The target is a PTS EIIB type-4 domain-containing protein from Bacillota.

Target sequence: MKHIVWTRIDDRLIHGQVMTQWIQYTEANEVLIIDDGVAKDSFLQMVMKSSVPGKISLKVLSVKDAIGYLNEDGKHEKIIILVKTPVVLDELTDAGVRLKSINVGGIGAKAGRKPMFKNISVSEEEKEAFRNLLNKGINVFLRVIVTEPEEDIAKYL

Starting binder sequence: QSEEVVRLPKGFNPAEIRKTHRRMREFLASGEWSLEEKVRVVRVFARGILDPDFQRMARDFLRAAQ

Computed backbone of the complex, before any changes:
Amino acid sequence: MKHIVWTRIDDRLIHGQVMTQWIQYTEANEVLIIDDGVAKDSFLQMVMKSSVPGKISLKVLSVKDAIGYLNEDGKHEKIIILVKTPVVLDELTDAGVRLKSINVGGIGAKAGRKPMFKNISVSEEEKEAFRNLLNKGINVFLRVIVTEPEEDIAKYL
Amino acid sequence: QSEEVVRLPKGFNPAEIRKTHRRMREFLASGEWSLEEKVRVVRVFARGILDPDFQRMARDFLRAAQ
């Protein structure tokens, strides 16, 4: 199993200086974006790479390739997993990826989502994915920036 | 900002250059990214793309962003 130091849901993926702060806080040396759409979009991958500090490795993988990658034994990789939705994390954990906690940074409004708590809007599918993750004993909390406290969101699910 | 971590394909054909130019125009027009983020991205892409029309677009954007 690769060494996962942080797992974050942010439907905007990398934006602003927020991700740089999380990289420094966790001492990660790799950011792993898991998204089937972004994995097929070389332009967006280059945009994301330009937003990561130069010494930090960025990988963008499909869900299938990420399952294979994360189930391999790690060496020096200290990985932040970054995804747009809890659905991807539910798939990873069903495939044997071990997660201790999930930091929700934000899930914005869009068609099919309903407001749940603060900057978190979810579809029924995403809500079910969160419930599955909680049932696996995984801690799920809102924390947008490093200086904020964790806010448990289980009671809204 | 980026130190050689991000590299664009070199020697790509004219169609790939046109596609990259179109995607960049869409990116710069999007409201999803801050001006600071857009400036950073444009500088990275402009180092790897020698096409004169792309370079002109990048230069005009960076000048207007000051």

All structures and binding outcomes here are computational predictions, and none has been measured.

The first variant carries the binder mutations Glu3→Trp, Val6→Asp and Met24→Phe. In the starting design, our initial reference, Glu3 on helix 1 has no steady partner, Val6 rests on target Met46 and Lys49, and Met24 on helix 2 lies against target Phe43. The predicted effect is negative, so the reference stays. The binder shifts, Trp3 grazes target Lys49, Phe24 remains on Phe43, and Asp6 loses contact. A carboxylate probably replaces valine poorly beside a methionine, though the other mutations may contribute.

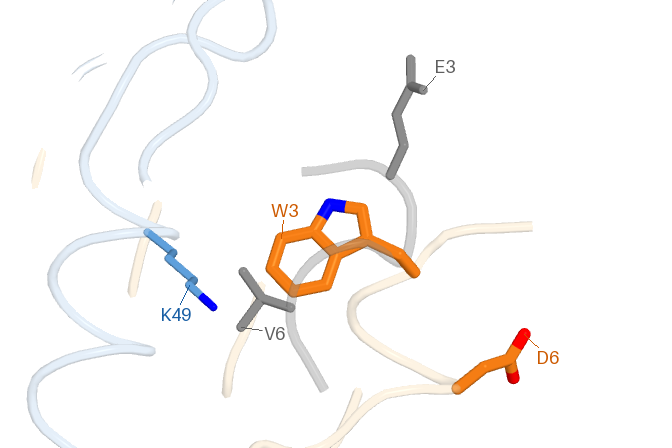
Glu3→Trp and Val6→Asp near target Lys49, with the old binder overlaid on the new pose, old side chains gray, new ones orange and target residues blue. The close-ups each come from a single predicted structure, whose polar contacts are dashed; a bond that most other predictions lack is treated as absent in the text.

Leu8→Lys puts a charge on helix 1 where leucine touches target Met46. The predicted effect is neutral, and the mutation is not kept. Lys8 makes no steady contact, which suggests that this piece of hydrophobic packing is dispensable.

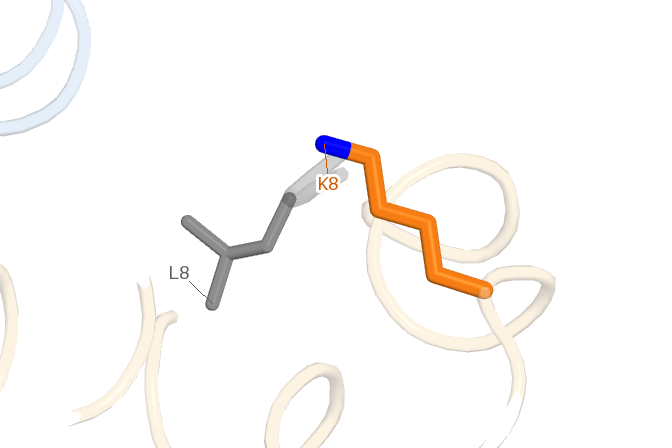
Leu8→Lys, with the old binder overlaid on the new pose and no target residue near enough to draw.

Arg23→Leu replaces a helix 2 residue that forms a salt bridge with target Asp41 and leans on target Phe43. Here the predicted effect is strongly negative, and Arg23 stays. The variant cannot be placed reliably on the target. Leucine offers nonpolar surface but no charge, so the salt bridge may help anchor the binder.

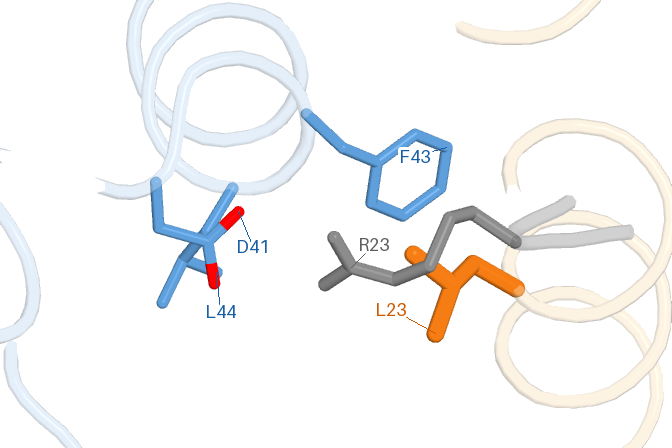
Arg23→Leu with target Asp41, Phe43 and Leu44.

The next variant combines Glu3→Gln, Val5→Ser and Met24→Leu. Glu3 has no steady partner, Val5 brushes target Lys49, and Met24 sits on target Phe43. The set has a negative predicted effect and is dropped. Its binding geometry is uncertain, so contacts cannot explain the result, although branched leucine might fit against Phe43 less well than flexible methionine.

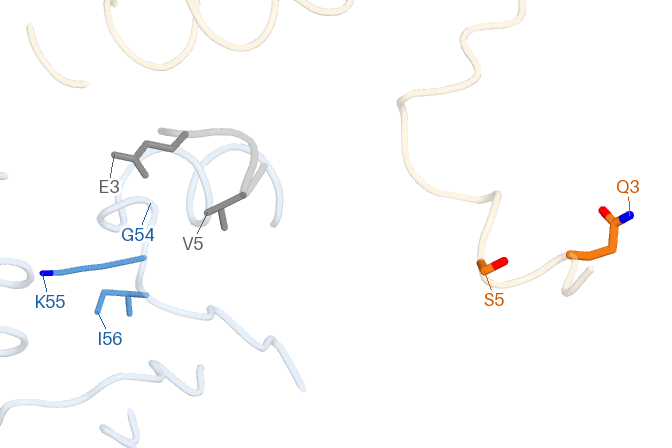
Val5→Ser and Glu3→Gln, overlaid on the reference pose near target Gly54, Lys55 and Ile56.

Gly11→Lys, Glu32→Asp and Glu37→Asp come together. Gly11 on helix 1 makes no lasting contact, the backbone of loop residue Glu32 hydrogen-bonds to target Arg12, and Glu37 on helix 3 lies against target His15 and Gly16, bonding to the Gly16 backbone. The predicted effect is positive, and this variant becomes the reference. Lys11 stays out of contact, Asp32 only skims Arg12, and Asp37 keeps the hydrogen bond without the packing. A shorter acid may suit that target loop, but these contacts do not account for the gain or single out a mutation.

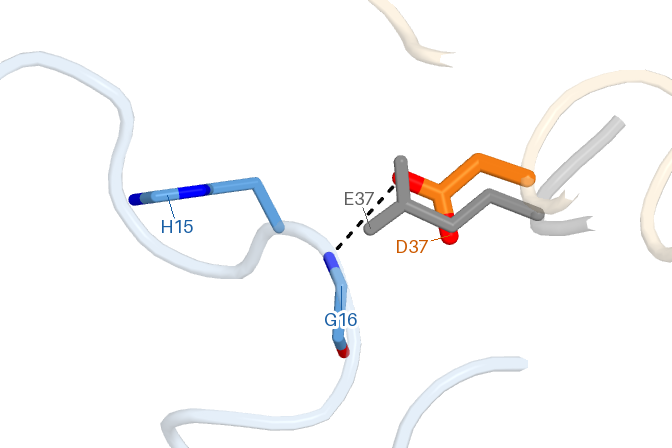
Glu37→Asp beside target His15 and Gly16.

Arg23→Pro, Asp37→Phe and Val41→Lys alter the salt bridge to target Asp41, the hydrogen bond to target Gly16 and a helix 3 contact with target Val47, respectively. With a large negative predicted effect, they are discarded. In a shifted pose, Phe37 meets target Ile14, His15 and Val47, while Lys41 keeps Val47 and hydrogen-bonds to target Ser50 and Ser51. Pro23 still touches target Phe43. The added contacts apparently cannot offset the lost salt bridge and Gly16 bond, and proline may also distort helix 2.

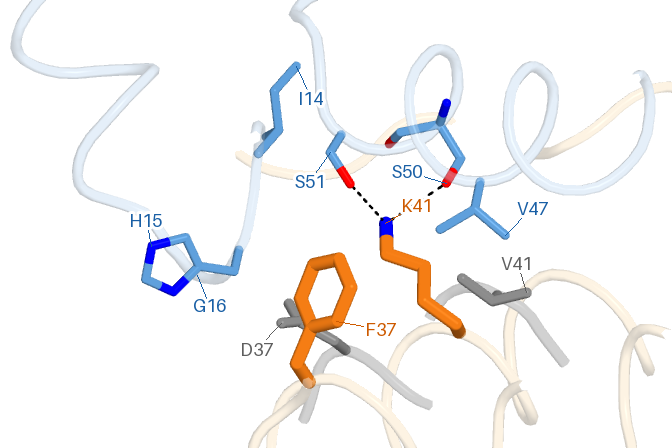
Asp37→Phe and Val41→Lys among target Ile14, His15, Gly16, Val47, Ser50 and Ser51.

Another variant brings Val5→Trp, Val6→Asp and Phe27→Leu. In the reference, Val5 has no steady partner, Val6 touches target Met46, and Phe27 on helix 2 spans target Phe43 and Val47. The predicted effect is strongly negative, leaving the reference unchanged. No dependable pose emerges. Removing an aromatic ring from the hydrophobic patch and putting a charge at its edge are both plausible causes.

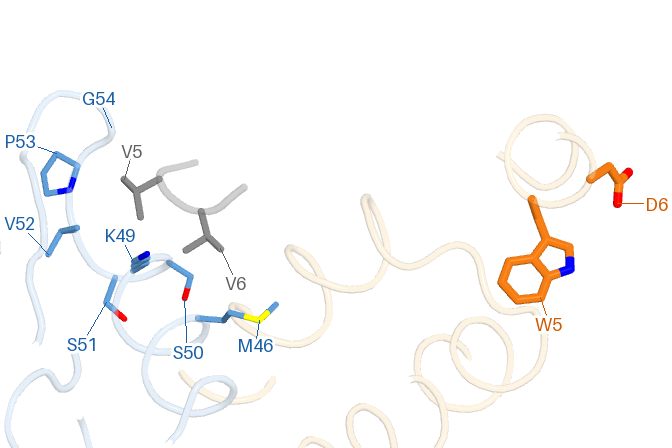
Val5→Trp and Val6→Asp, overlaid on the reference pose near target Met46, Lys49 and Ser50.

Val6→Tyr, Arg40→Leu and Val41→Gln change helices 1 and 3. The valines contact target Met46 and Val47, respectively, and Arg40 both touches and hydrogen-bonds to target Ser50 and Ser51. The predicted effect is roughly neutral, and none is retained. As the binder shifts, Tyr6 settles on Ser50, Leu40 scarcely reaches it, and Gln41 stays against Val47 while bonding to its backbone and to Ser50. The glutamine's hydrogen bonds may make up for those lost with the arginine.

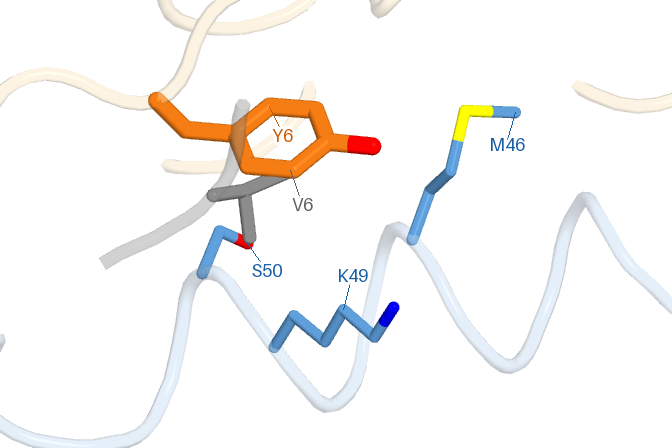
Val6→Tyr with target Met46, Lys49 and Ser50.

Phe12→Met changes a residue in the loop after helix 1 that has no steady contact with the target. Its predicted effect is positive, so Met12 enters the reference. The methionine makes no steady contact either, but binder Thr20 now reaches target Phe43. The benefit may be indirect, with a more flexible side chain letting the helices settle differently.

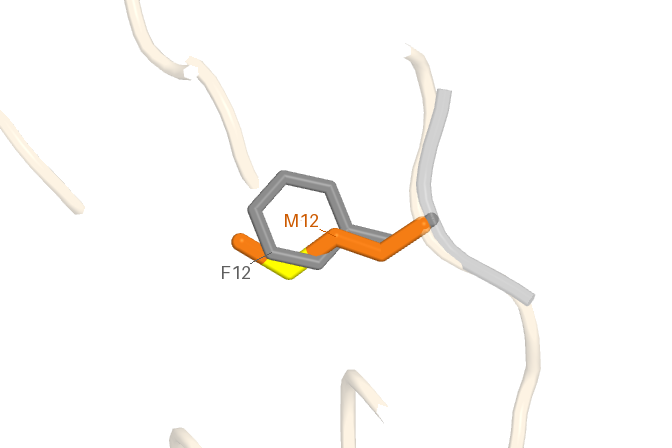
Phe12→Met, with no target residue near enough to draw.

Next come Arg7→Trp, Pro9→Phe and Arg23→Trp. On helix 1, Arg7 has no target partner and Pro9 grazes target Met46, while Arg23 holds target Asp41 and Phe43. The predicted effect is large and negative, and the reference stands. The pose shifts, with Phe9 on Met46, binder Leu8 off it, and Trp23 on Phe43 without a salt bridge. Extra aromatic surface seems a poor exchange for that charge pair.

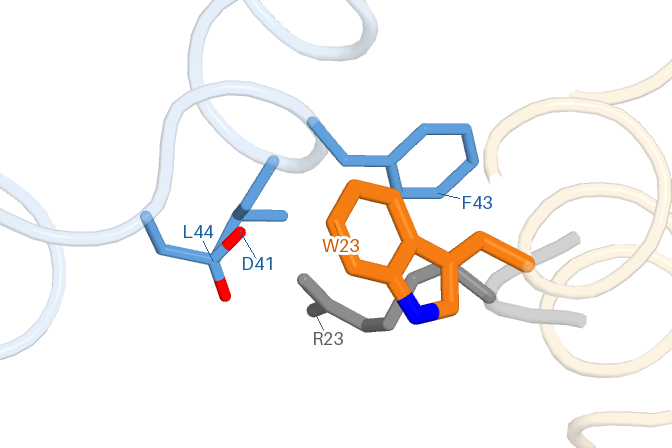
Arg23→Trp with target Asp41, Phe43 and Leu44.

Ser2→Trp, Arg23→Val and Val44→Arg replace an unengaged helix 1 residue, the partner of target Asp41, and a helix 3 residue resting on target Ser50. This variant is set aside with a strongly negative predicted effect. Its placement is unresolved, but valine cannot form the salt bridge, and a long arginine may crowd the space that Val44 fills.

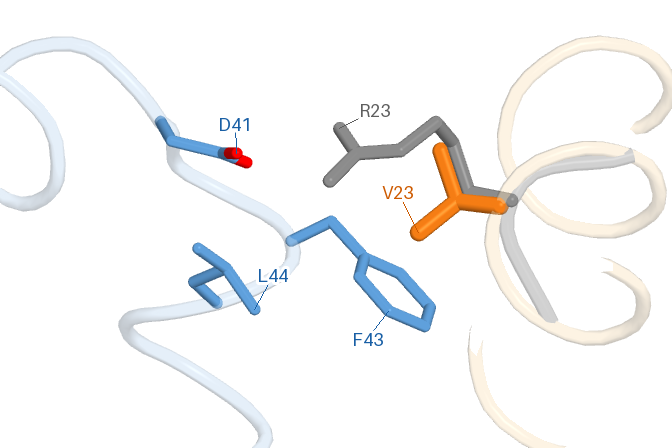
Arg23→Val, overlaid on the reference pose beside target Asp41, Phe43 and Leu44.

Val6→Ile is then combined with Arg23→Asp and Arg40→Glu. In this reference, Val6 touches target Lys49 and Ser50, Arg23 pairs with target Asp41, and Arg40 lies on target Ser51. The predicted effect is strongly negative, and nothing is carried forward. The binder moves, Ile6 meets Ser50 and Ser51, Glu40 disengages, and Asp23 retains only target Phe43. Besides removing the salt bridge, an acid at position 23 probably repels Asp41.

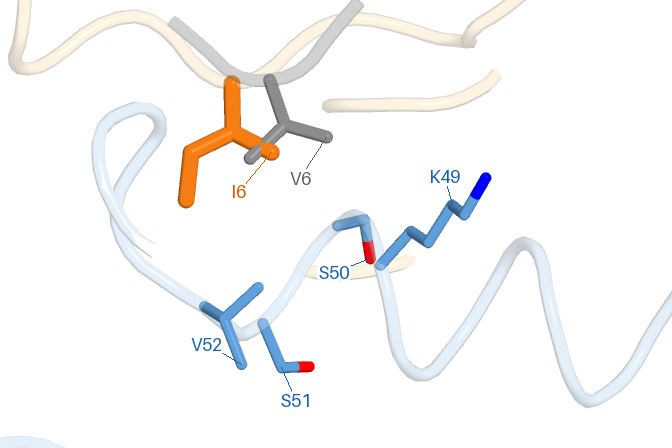
Val6→Ile near target Lys49, Ser50 and Ser51, with the old binder overlaid on the new pose.

Met24→Glu, Phe27→Ser and Arg40→Lys involve two residues covering target Phe43, with Phe27 also on target Val47, and one touching target Ser51. Their predicted effect is large and negative, so they are rejected. The binder adopts a different pose in which none of the three keeps a steady contact. Most likely, polar side chains at 24 and 27 dismantle the hydrophobic face of helix 2.

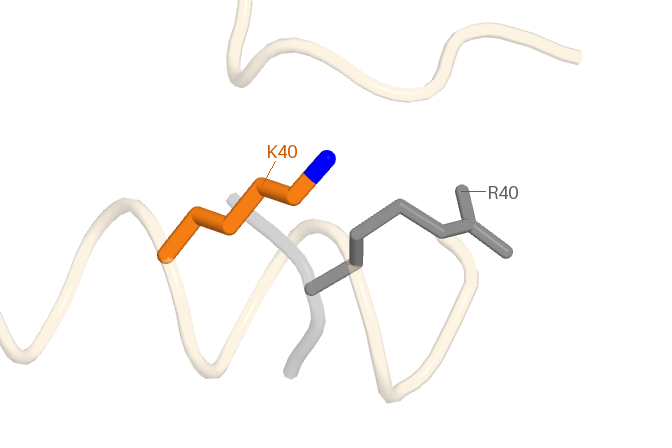
Arg40→Lys, with the old binder overlaid on the new pose and no target residue within drawing range.

Arg23→Leu returns alone in the current reference, where arginine still engages target Asp41 and Phe43. The predicted effect is negative, though less so than before, and Arg23 remains. This time Leu23 can be seen against Phe43. Because that contact survives, the result points to the salt bridge as the missing ingredient.

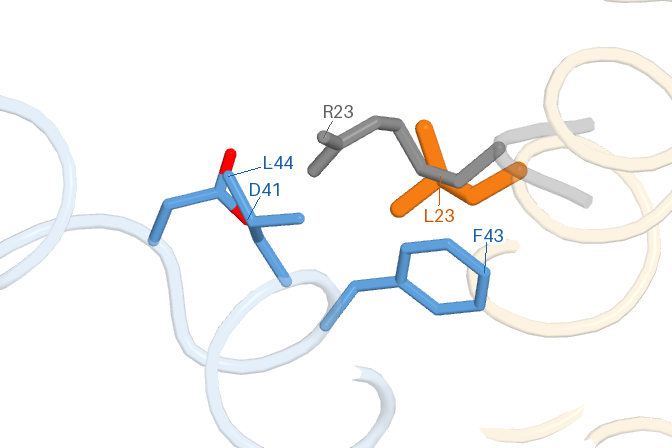
Arg23→Leu beside target Asp41, Phe43 and Leu44.

In the variant with Pro9→Leu, Thr20→Val and Leu50→Lys, the outgoing proline just reaches target Met46, the helix 2 threonine contacts target Phe43, and the loop leucine has no target partner. The predicted effect is positive, and all three join the reference. Leu9 lies against Met46 and Val20 against Phe43, while Lys50 stays unengaged. The pose shifts, bringing binder Gln1 onto target Lys49 and Ser57 and giving binder Glu4 a salt bridge to Lys49. Binder Leu8 and Trp33 release target Met46 and Met48, respectively. Better nonpolar matching and a reseated helix 1 could explain the gain, but the contributions cannot be separated.

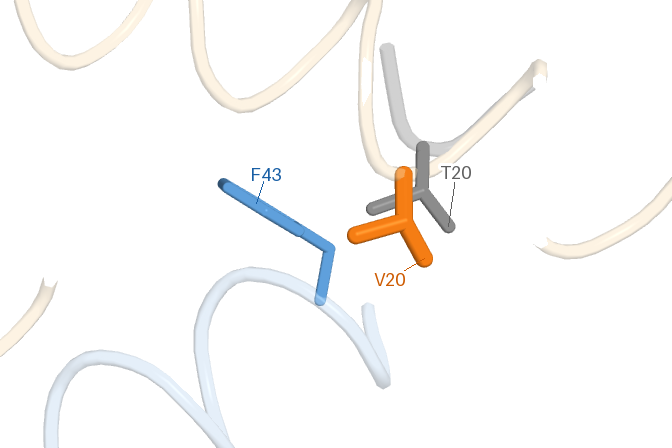
Thr20→Val with target Phe43.

Val20→Ile, Asp32→Glu and Trp33→Phe each preserve side-chain character. Val20 touches target Phe43, the Asp32 backbone bonds to target Arg12, and its loop neighbour Trp33 covers target Ile14 and Val47. The predicted effect is neutral, and the reference is kept. Ile20 stays on Phe43, whereas Glu32 and Phe33 merely brush Arg12. Either the loop contacts matter little or the larger isoleucine compensates.

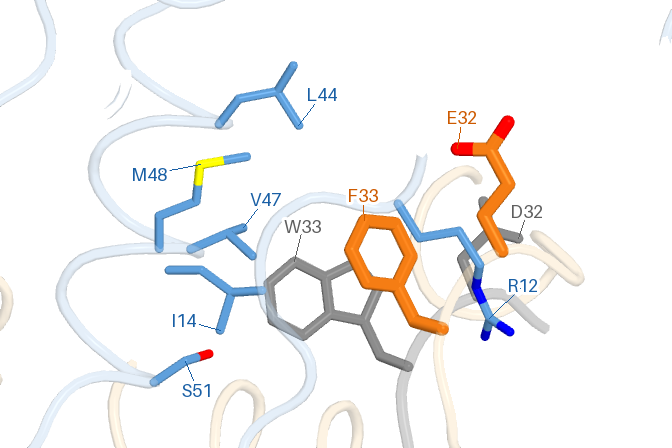
Trp33→Phe and Asp32→Glu near target Arg12, Ile14 and Val47.

Leu9→Phe enlarges a helix 1 residue lying on target Met46. The predicted effect is essentially nil, and Leu9 stays. Phe9 contacts the same methionine, suggesting that leucine already supplies the useful nonpolar surface.

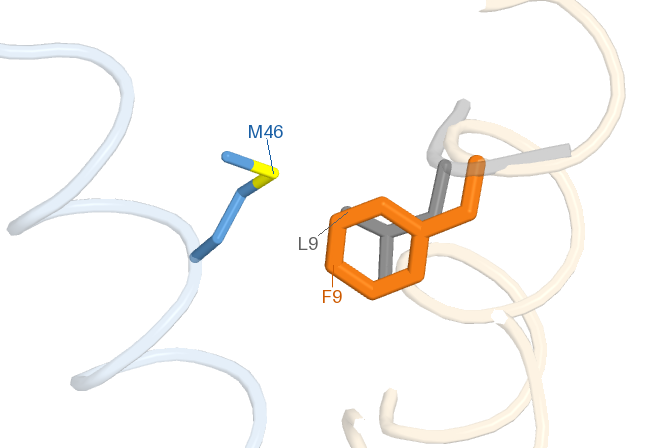
Leu9→Phe with target Met46.

The best design overall carries Pro9→Leu, Gly11→Lys, Phe12→Met, Thr20→Val, Glu32→Asp, Glu37→Asp and Leu50→Lys. Relative to the start, their combined predicted effect is strongly positive, and the interface is modelled with confidence.

Final binder sequence: QSEEVVRLLKKMNPAEIRKVHRRMREFLASGDWSLEDKVRVVRVFARGIKDPDFQRMARDFLRAAQ

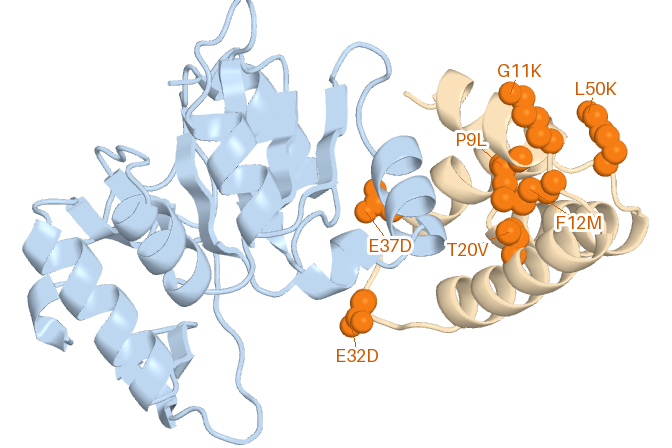
The whole final complex, with the target pale blue, the binder pale orange and side chains that differ from the start as orange spheres.

The predictions favor a binder that covers target Phe43, Met46 and Val47 with hydrophobic side chains. Binder Val20 and Met24 meet Phe43, the Phe27 ring spans Phe43 and Val47, and Phe45 touches all three. Binder Val5, Leu9 and, in the final model, Met12 gather around Met46, while Trp33 and Val41 cover Val47. Beside this patch, the clearest preference is for arginine at binder position 23, paired with target Asp41, since every variant that replaces it fares worse.

Around the rim, the favored design has binder Glu4 paired with target Lys49, Gln1 against target Lys49, Ser57 and Leu58, Asp37 bonded to the target Gly16 backbone, and the Asp32 backbone bonded to target Arg12. Binder Arg40 and Val44 rest on target Ser51 and Ser50. These contacts are not tested singly, and positions 32, 33, 40 and 41 tolerate some substitutions in combination. The predictions argue against losing Arg23 and, less directly, against polar residues at 24 and 27 or an acid at 6, while an aromatic ring at 9 offers no expected advantage over leucine.